The binder covered a surface of the Mycobacteriales head-tail adaptor protein made up of a helix near the N-terminus, several strands and nearby loops, where hydrophobic side chains lay among arginines and a lysine.

Target sequence: MIPKRLLPQKVTYAPYLGSGPEGDVYDDPITVPARVQFQNKLIRDNTGVEVISAATIYLQPQTTPPTVGTLVDLPDGTSRPVIAFALTVGARTTELLTVEVS

Starting design, a 77-residue minibinder: SKFLRMLQEIESDMFIMLQNMQDAIDPNQIIADTDGDKKKKREALRRKKMVAEMQNKNAIPFNKLSDIIDKIEELLQ

Here is the predicted structure of the unmutated complex.
Amino acid sequence: MIPKRLLPQKVTYAPYLGSGPEGDVYDDPITVPARVQFQNKLIRDNTGVEVISAATIYLQPQTTPPTVGTLVDLPDGTSRPVIAFALTVGARTTELLTVEVS
Amino acid sequence: SKFLRMLQEIESDMFIMLQNMQDAIDPNQIIADTDGDKKKKREALRRKKMVAEMQNKNAIPFNKLSDIIDKIEELLQ
């Protein structure tokens, strides 16, 4: 795991539980350590569509990652929807959850 | 201590640098529109390979720095 000192910020999101008859169902919000990097990037989402990421969020691996469409409360006080996430093994060979938001 | 904070700042800067390098080689991140220009595409792939080599070279000193900081923090406990 990445040392906690490298994730000095906090983000809050509601884990996705599934789809119900009246739409998507989310669990109670959780707050987790994070590093938020505000940087515009042109990325391709999971459907192949080109979208702009306004911020990249680095997290420890989560049992229930913030899925596409989830609103993530960021340290600057904004809430931004997830457009992509991936569990990656970085240059440290340590698993890291990377989340892109718009 | 000022020295420990300086080491932690360097560690943080190296972490961000390594993540930026990972982004540059990520197949999901769009390489700039080459409009089918074979020369531009070949140059983009060469740059991507060079970045991957730099990332691998820099991962070792980052891990050593992280281990040093871990040991210093343990001794200060």

All structures and binding effects described here were computed, not measured. At the start, binder helix 1 ran from target R5 and L6 across the strands bearing R35, Y58 and K41 to R44. Binder helix 2 also met target R5 and L6, as well as the loop around R92. Each variant was made by editing the best design so far and was judged against it.

## Variant 1: I16->D/D23->E

In helix 1, I16 had rested against target R35 and Q37, while D23 formed a salt bridge with target K41, close to the like-charged E100. The predicted outcome was a gain of affinity, and both edits were carried forward. D16 paired with target R35 and hydrogen-bonded to Q37, and E23 lay along target K41, keeping the bridge, although binder I30 lost contact with target I43. An acid plausibly suited the arginine better than isoleucine had, but neither edit was tested alone.

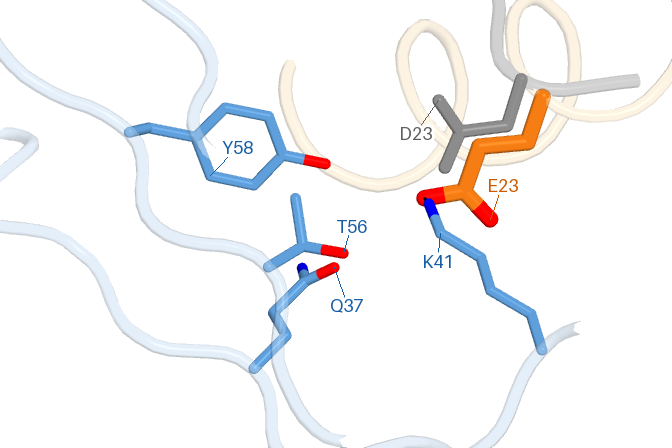
D23->E near target Q37, K41, T56 and Y58, with the old side chain gray, the new one orange and target residues blue. Dashes in these pictures mark polar contacts in a single prediction; some don't hold up in repeat predictions, and the text doesn't count them.

## Variant 2: Q8->Y

Q8, in helix 1, had only grazed target R5. The predicted effect on binding was about neutral, and Q8 stayed. The tyrosine lay against R5, but this added contact apparently brought no net benefit.

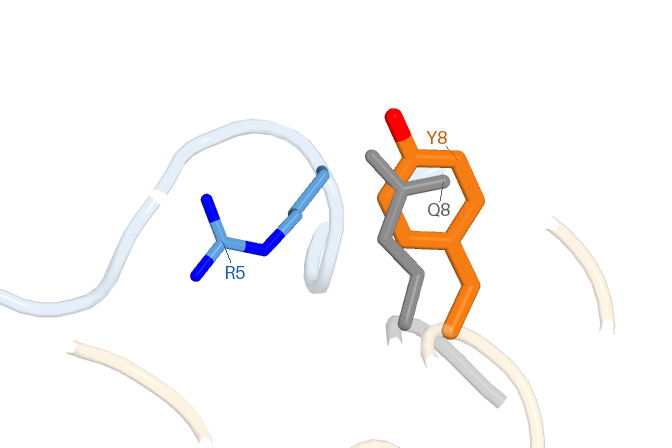
Q8->Y beside target R5.

## Variant 3: E11->L/I69->F

E11 in helix 1 had touched target R5 and L6 and formed a salt bridge with R5, against which I69 of helix 2 also rested. With these edits, the target was expected to be held far more weakly, and they were dropped. The variant could not be placed reliably on the target. Lost charge pairing or crowding by the new ring could have been responsible.

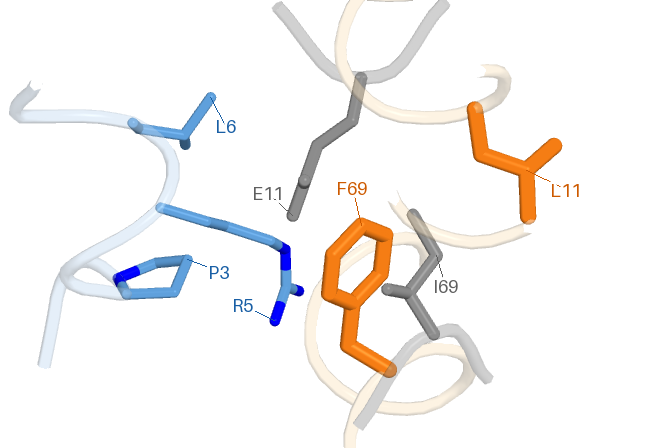
E11->L/I69->F laid onto the earlier design's pose, with target P3, R5 and L6.

## Variant 4: A32->T/D70->L

A32 in helix 1 had no consistent partner, whereas D70 in helix 2 formed a salt bridge with target R5. The prediction was a loss of affinity, so neither edit was kept. Neither new residue engaged the target. Binder D67 gained a bridge to target R92, but binder N63 lost a hydrogen bond to target T94, and binder E23 approached the acidic target E100. Removing an acid from beside R5 seemed the likeliest cost, though it was not isolated.

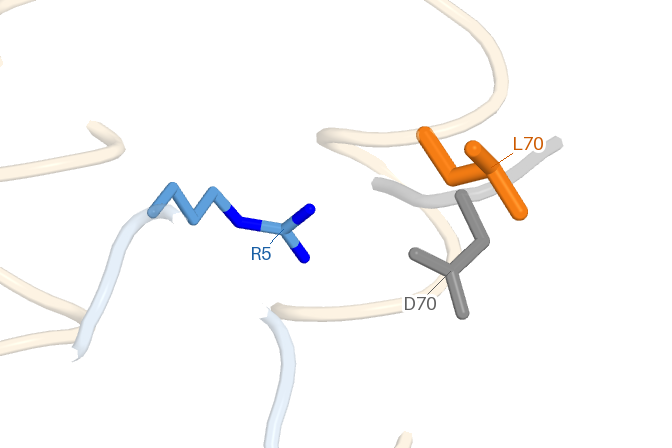
D70->L beside target R5.

## Variant 5: F15->V/I30->N/I69->V

F15 in helix 1 had nestled among target I2, L6, R35 and Y58. Binder I30, further along that helix, had no stable contact at this stage, and I69 leaned on target R5. The modelled effect on binding was a large reduction, and the edits were discarded. No dependable pose emerged; the smaller valines may have left gaps at the interface.

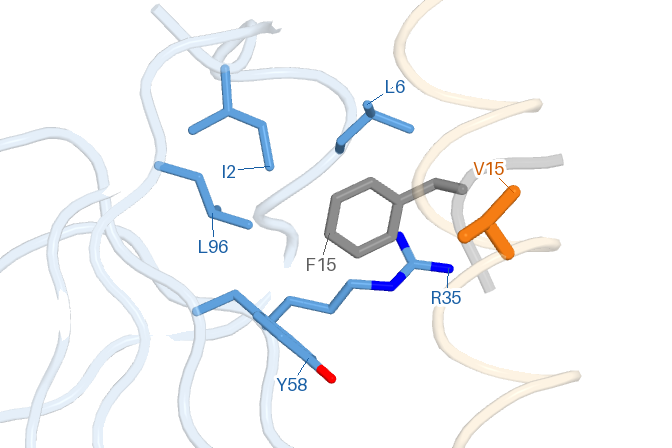
F15->V laid onto the earlier design's pose, with target I2, L6, R35, Y58 and L96.

## Variant 6: E11->R/S12->E/I69->R

E11 and I69 had both contacted target R5, and S12 in helix 1 had hydrogen-bonded to target R35. Had these edits been adopted, the predicted hold on the target would have been far weaker. The binding geometry was uncertain, but two new arginines beside the target's R5 would plausibly have repelled it.

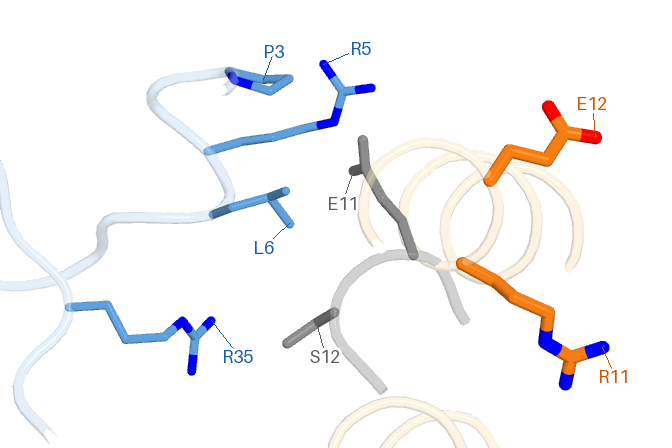
E11->R/S12->E with target P3, R5, L6 and R35.

## Variant 7: E23->D/P27->L/Q55->F

E23 had paired with target K41, while P27 in helix 1 and Q55 in helix 2 had no lasting contacts. The predicted outcome was a large gain of affinity, making this the best design so far.

The pose shifted. D23, the starting residue again, kept the bridge to target K41, L27 settled on target L42, and F55 found no steady partner. Binder I30 regained target I43, binder D33 paired with target R44, and binder S12 added a backbone hydrogen bond with target R35, while binder N63 lost its bond to target T94. Replacing proline may have steadied the helix while adding hydrophobic contact, though the credit could not be divided among the edits.

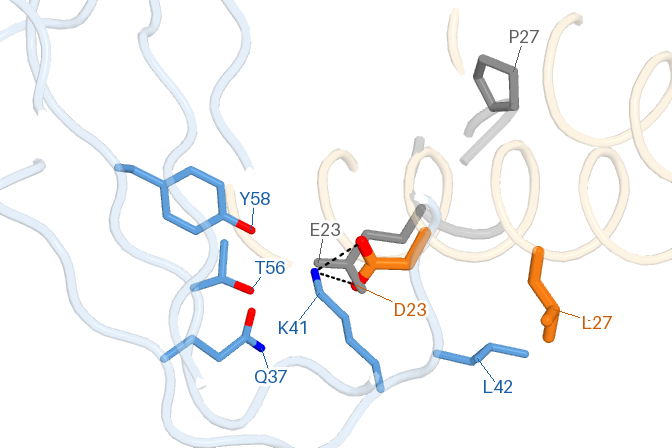
E23->D/P27->L with target Q37, K41, L42, T56 and Y58.

## Variant 8: F15->Y

F15 had sat among target I2, L6, R35, Y58 and L96. The computed effect of adding one hydroxyl was a large reduction in binding, so phenylalanine stayed. The tyrosine lost target Y58 and L96, and new hydrogen bonds from binder Q19 to target Y58 and binder S66 to target R5 did not compensate. This mostly hydrophobic pocket probably accommodated a polar tip poorly.

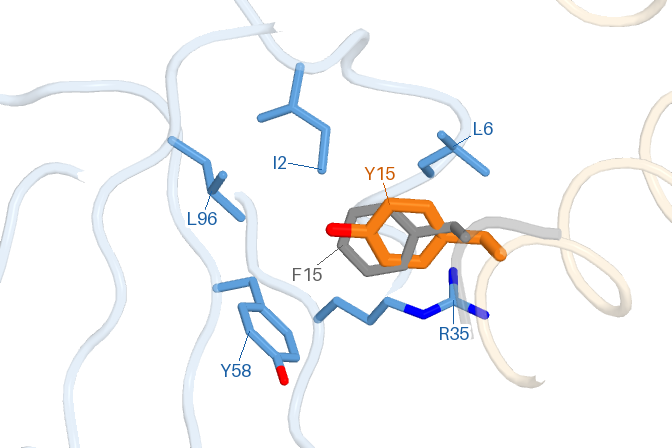
F15->Y among target I2, L6, R35, Y58 and L96.

## Variant 9: I30->V

By now I30 lay against target L42, I43, R44 and E50. With valine, the target was expected to be held more weakly, and the edit was set aside. V30 reached only target R44, which lost its salt bridge with binder D33 and gained a hydrogen bond with binder T34. The shorter side chain apparently covered too little of the strands in this setting.

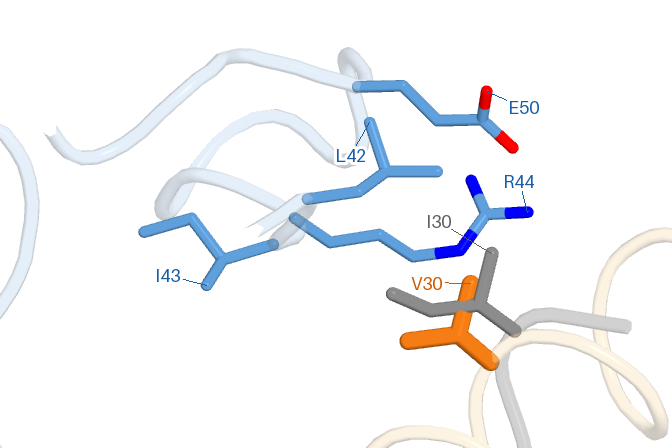
I30->V with target L42, I43, R44 and E50.

## Variant 10: I30->Q/N63->D/E73->Y

I30 had covered that same strand patch. In helix 2, N63 had touched target R92 and hydrogen-bonded to its backbone, and E73 had paired with target R5. The prediction was a large loss of affinity, and nothing was kept. With no trustworthy pose, the loss of a hydrophobic contact and of a salt bridge remained only possible causes.

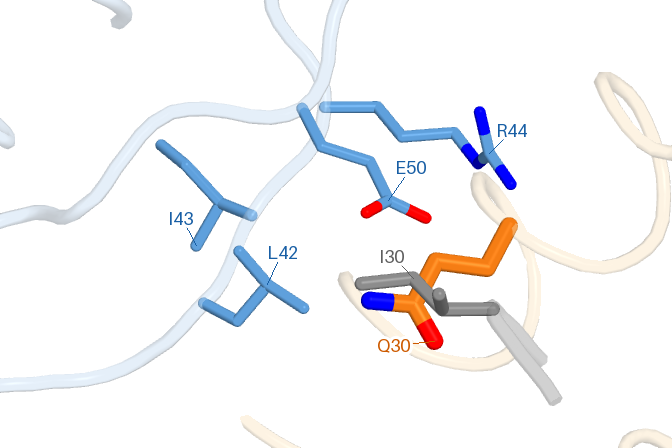
I30->Q with target L42, I43, R44 and E50.

## Variant 11: D33->Q/D67->Y/I69->W

D33 in helix 1 and D67 in helix 2 had formed salt bridges with target R44 and R92 respectively, and I69 had adjoined target R5. Predicted binding fell sharply, and the edits were dropped. The binder's placement was unresolved. Removing two acids may have hurt, as may forcing a tryptophan in beside R5.

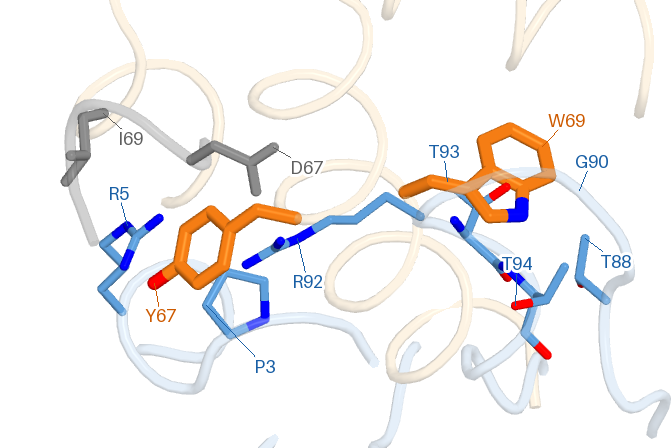
D67->Y/I69->W laid onto the earlier design's pose, with target P3, R5, R92, T93 and T94.

## Variant 12: D16->E/I69->E

D16 had paired with target R35, and I69 had given target R5 a nonpolar surface to lie on. Adopting these edits would have meant a far weaker predicted hold, so both were rejected. No convincing pose was found. Binder E11, D70 and E73 already surrounded R5, so another acid may have repelled its neighbours, although the longer side chain at 16 could also have mattered.

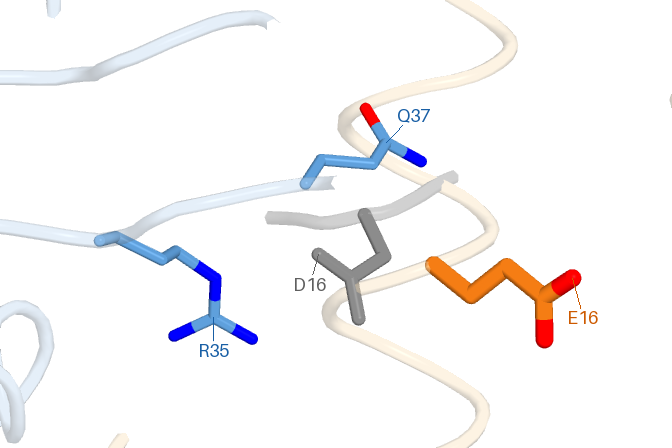
D16->E laid onto the earlier design's pose, with target R35 and Q37.

## Variant 13: F3->M

F3, early in helix 1, had made no regular contact with the target. The predicted outcome was essentially no change in affinity, and F3 remained. Methionine made none either, as suited a position outside the interface.

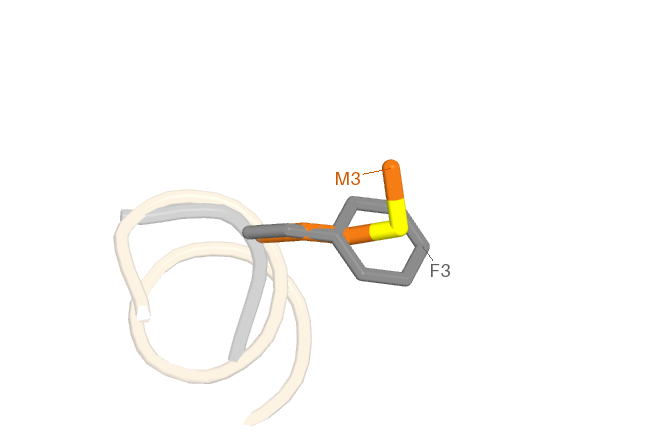
F3->M, with no target residue close enough to be drawn.

## Variant 14: T34->R

T34, in the binder's loop, had just brushed target E50. The modelled effect on binding was an improvement, and this became the best design so far. R34 formed a salt bridge with E50, while binder D33 lost its bridge to target R44. The long, positive side chain probably exploited a charge that threonine could hardly reach.

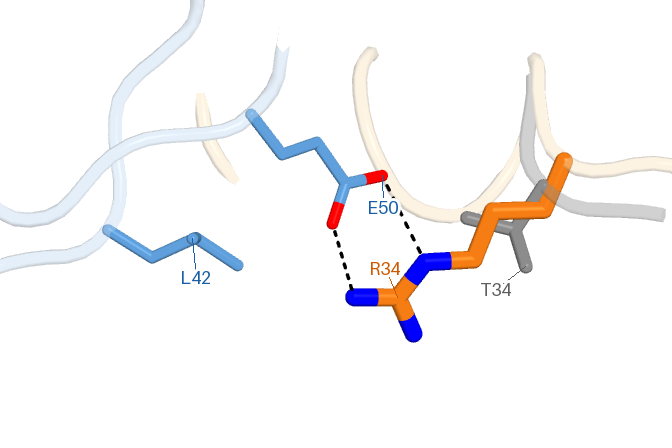
T34->R with target L42 and E50.

## Variant 15: E11->A

E11 had lain against target R5 and L6, pairing its charge with R5. With alanine, the target was expected to be held far more weakly, so E11 was retained. A11 merely skimmed target L6. Binder N63 and S66 lost contacts with target T93, and S66 its backbone hydrogen bond with R5. New contacts from binder Q8 and D33 did not make up the difference. The glutamate seemed both to secure R5 and to help seat helix 2.

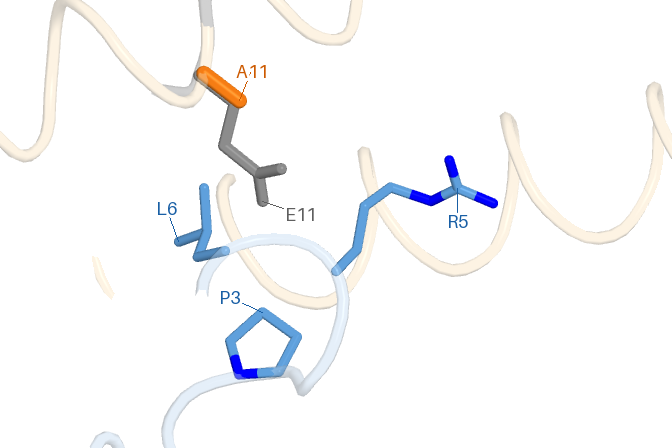
E11->A with target P3, R5 and L6.

## Variant 16: I30->V

I30 still touched target L42, I43, R44 and E50, now with binder R34 present. The predicted outcome was about no change in affinity, and isoleucine stayed. V30 kept all but L42 and made a backbone hydrogen bond with target R44, which paired again with binder D33. Since the same edit had been costly in variant 9, R34 may have held this end close enough for a shorter side chain to serve.

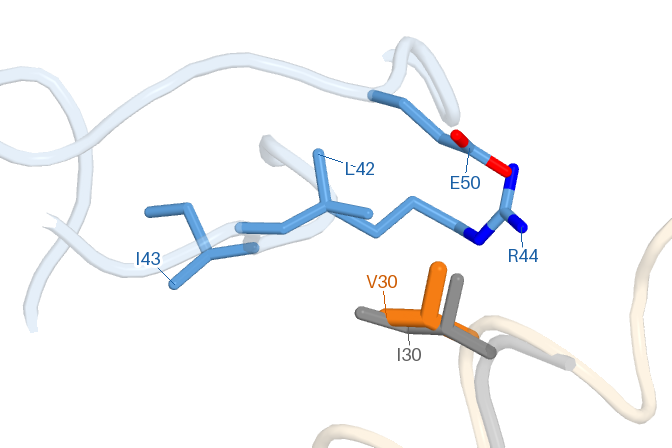
I30->V beside target L42, I43, R44 and E50.

## Variant 17: D23->P/F62->Y/N63->D

D23 had paired with target K41. In helix 2, F62 had rested on target L6, and N63 had hydrogen-bonded to target T93. The computed effect on binding was a large reduction, and the edits were discarded. P23 touched K41 without a salt bridge. Y62 and D63 both hydrogen-bonded to the backbone of target T93 and reached target T94 and A91 respectively. These added loop contacts did not explain the result; the lost charge pair and a proline within helix 1 may have outweighed them.

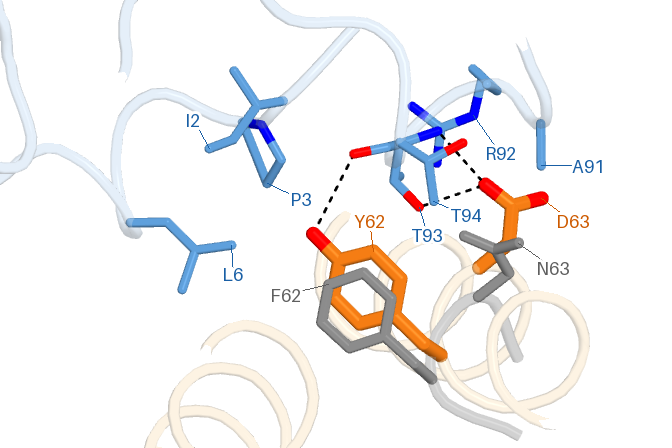
F62->Y/N63->D with target L6, A91, R92, T93 and T94.

## Variant 18: F15->D/D33->N/E73->I

F15 had filled the pocket around target L6 and Y58, D33 had scarcely reached target R44, and E73 had paired with target R5. With these edits, the target was predicted to be held far more weakly, and none was adopted. The complex could not be modelled with confidence. A charge in the hydrophobic pocket was a likely cause, perhaps compounded by losing an acid beside R5.

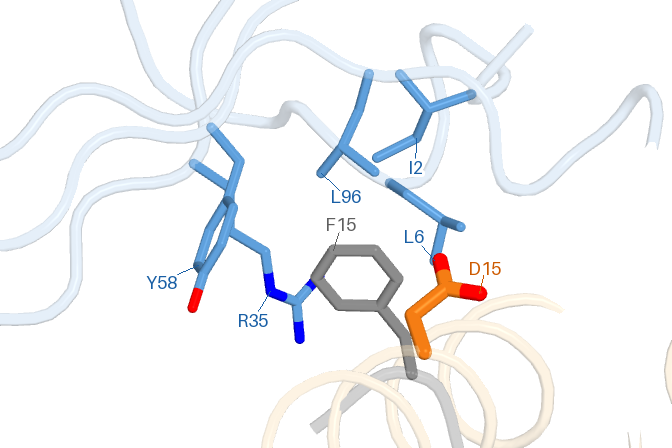
F15->D laid onto the earlier design's pose, with target I2, L6, R35, Y58 and L96.

## The best design and what the predictions favored

Variant 14 was the best overall. It carried I16->D/P27->L/T34->R/Q55->F, had a confidently modelled interface and was predicted to bind far better than the start.

Final sequence: SKFLRMLQEIESDMFDMLQNMQDAIDLNQIIADRDGDKKKKREALRRKKMVAEMFNKNAIPFNKLSDIIDKIEELLQ

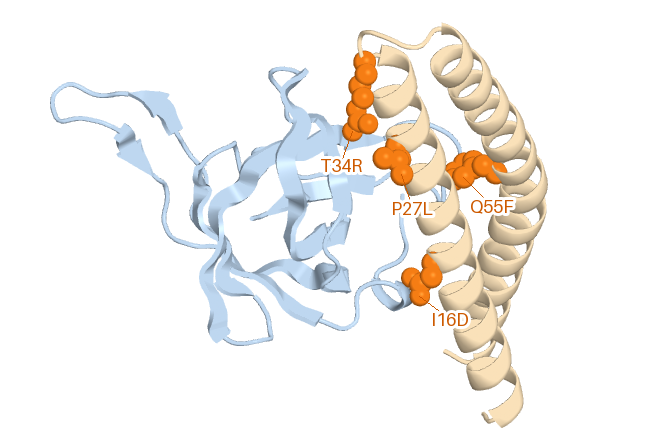
The final complex, with the target pale blue, the binder pale orange and side chains that differ from the start as orange spheres.

The predictions most clearly favored two binder residues, each tested by a single edit: phenylalanine at 15, in the pocket of target I2, L6, R35, Y58 and L96, and glutamate at 11, against target R5. They also appeared to favor surrounding R5 with binder acids at 70 and 73 and isoleucine at 69, although those positions were only edited in combination.

Along the target's strands, the favored design matched charges, with acids at 16 and 23 facing target R35 and K41, and arginine at 34 facing target E50. It placed aliphatic side chains at 27 and 30 over target L42 and its neighbours, with valine tolerated at 30 only once R34 was present. Of the retained edits, only T34->R was tested alone.

The predictions argued against a polar group at 15 or a truncated side chain at 11. Less directly, they disfavored removing acids or adding positive charge around target R5, bulky or charged residues at 69, and proline in the binding stretch of helix 1.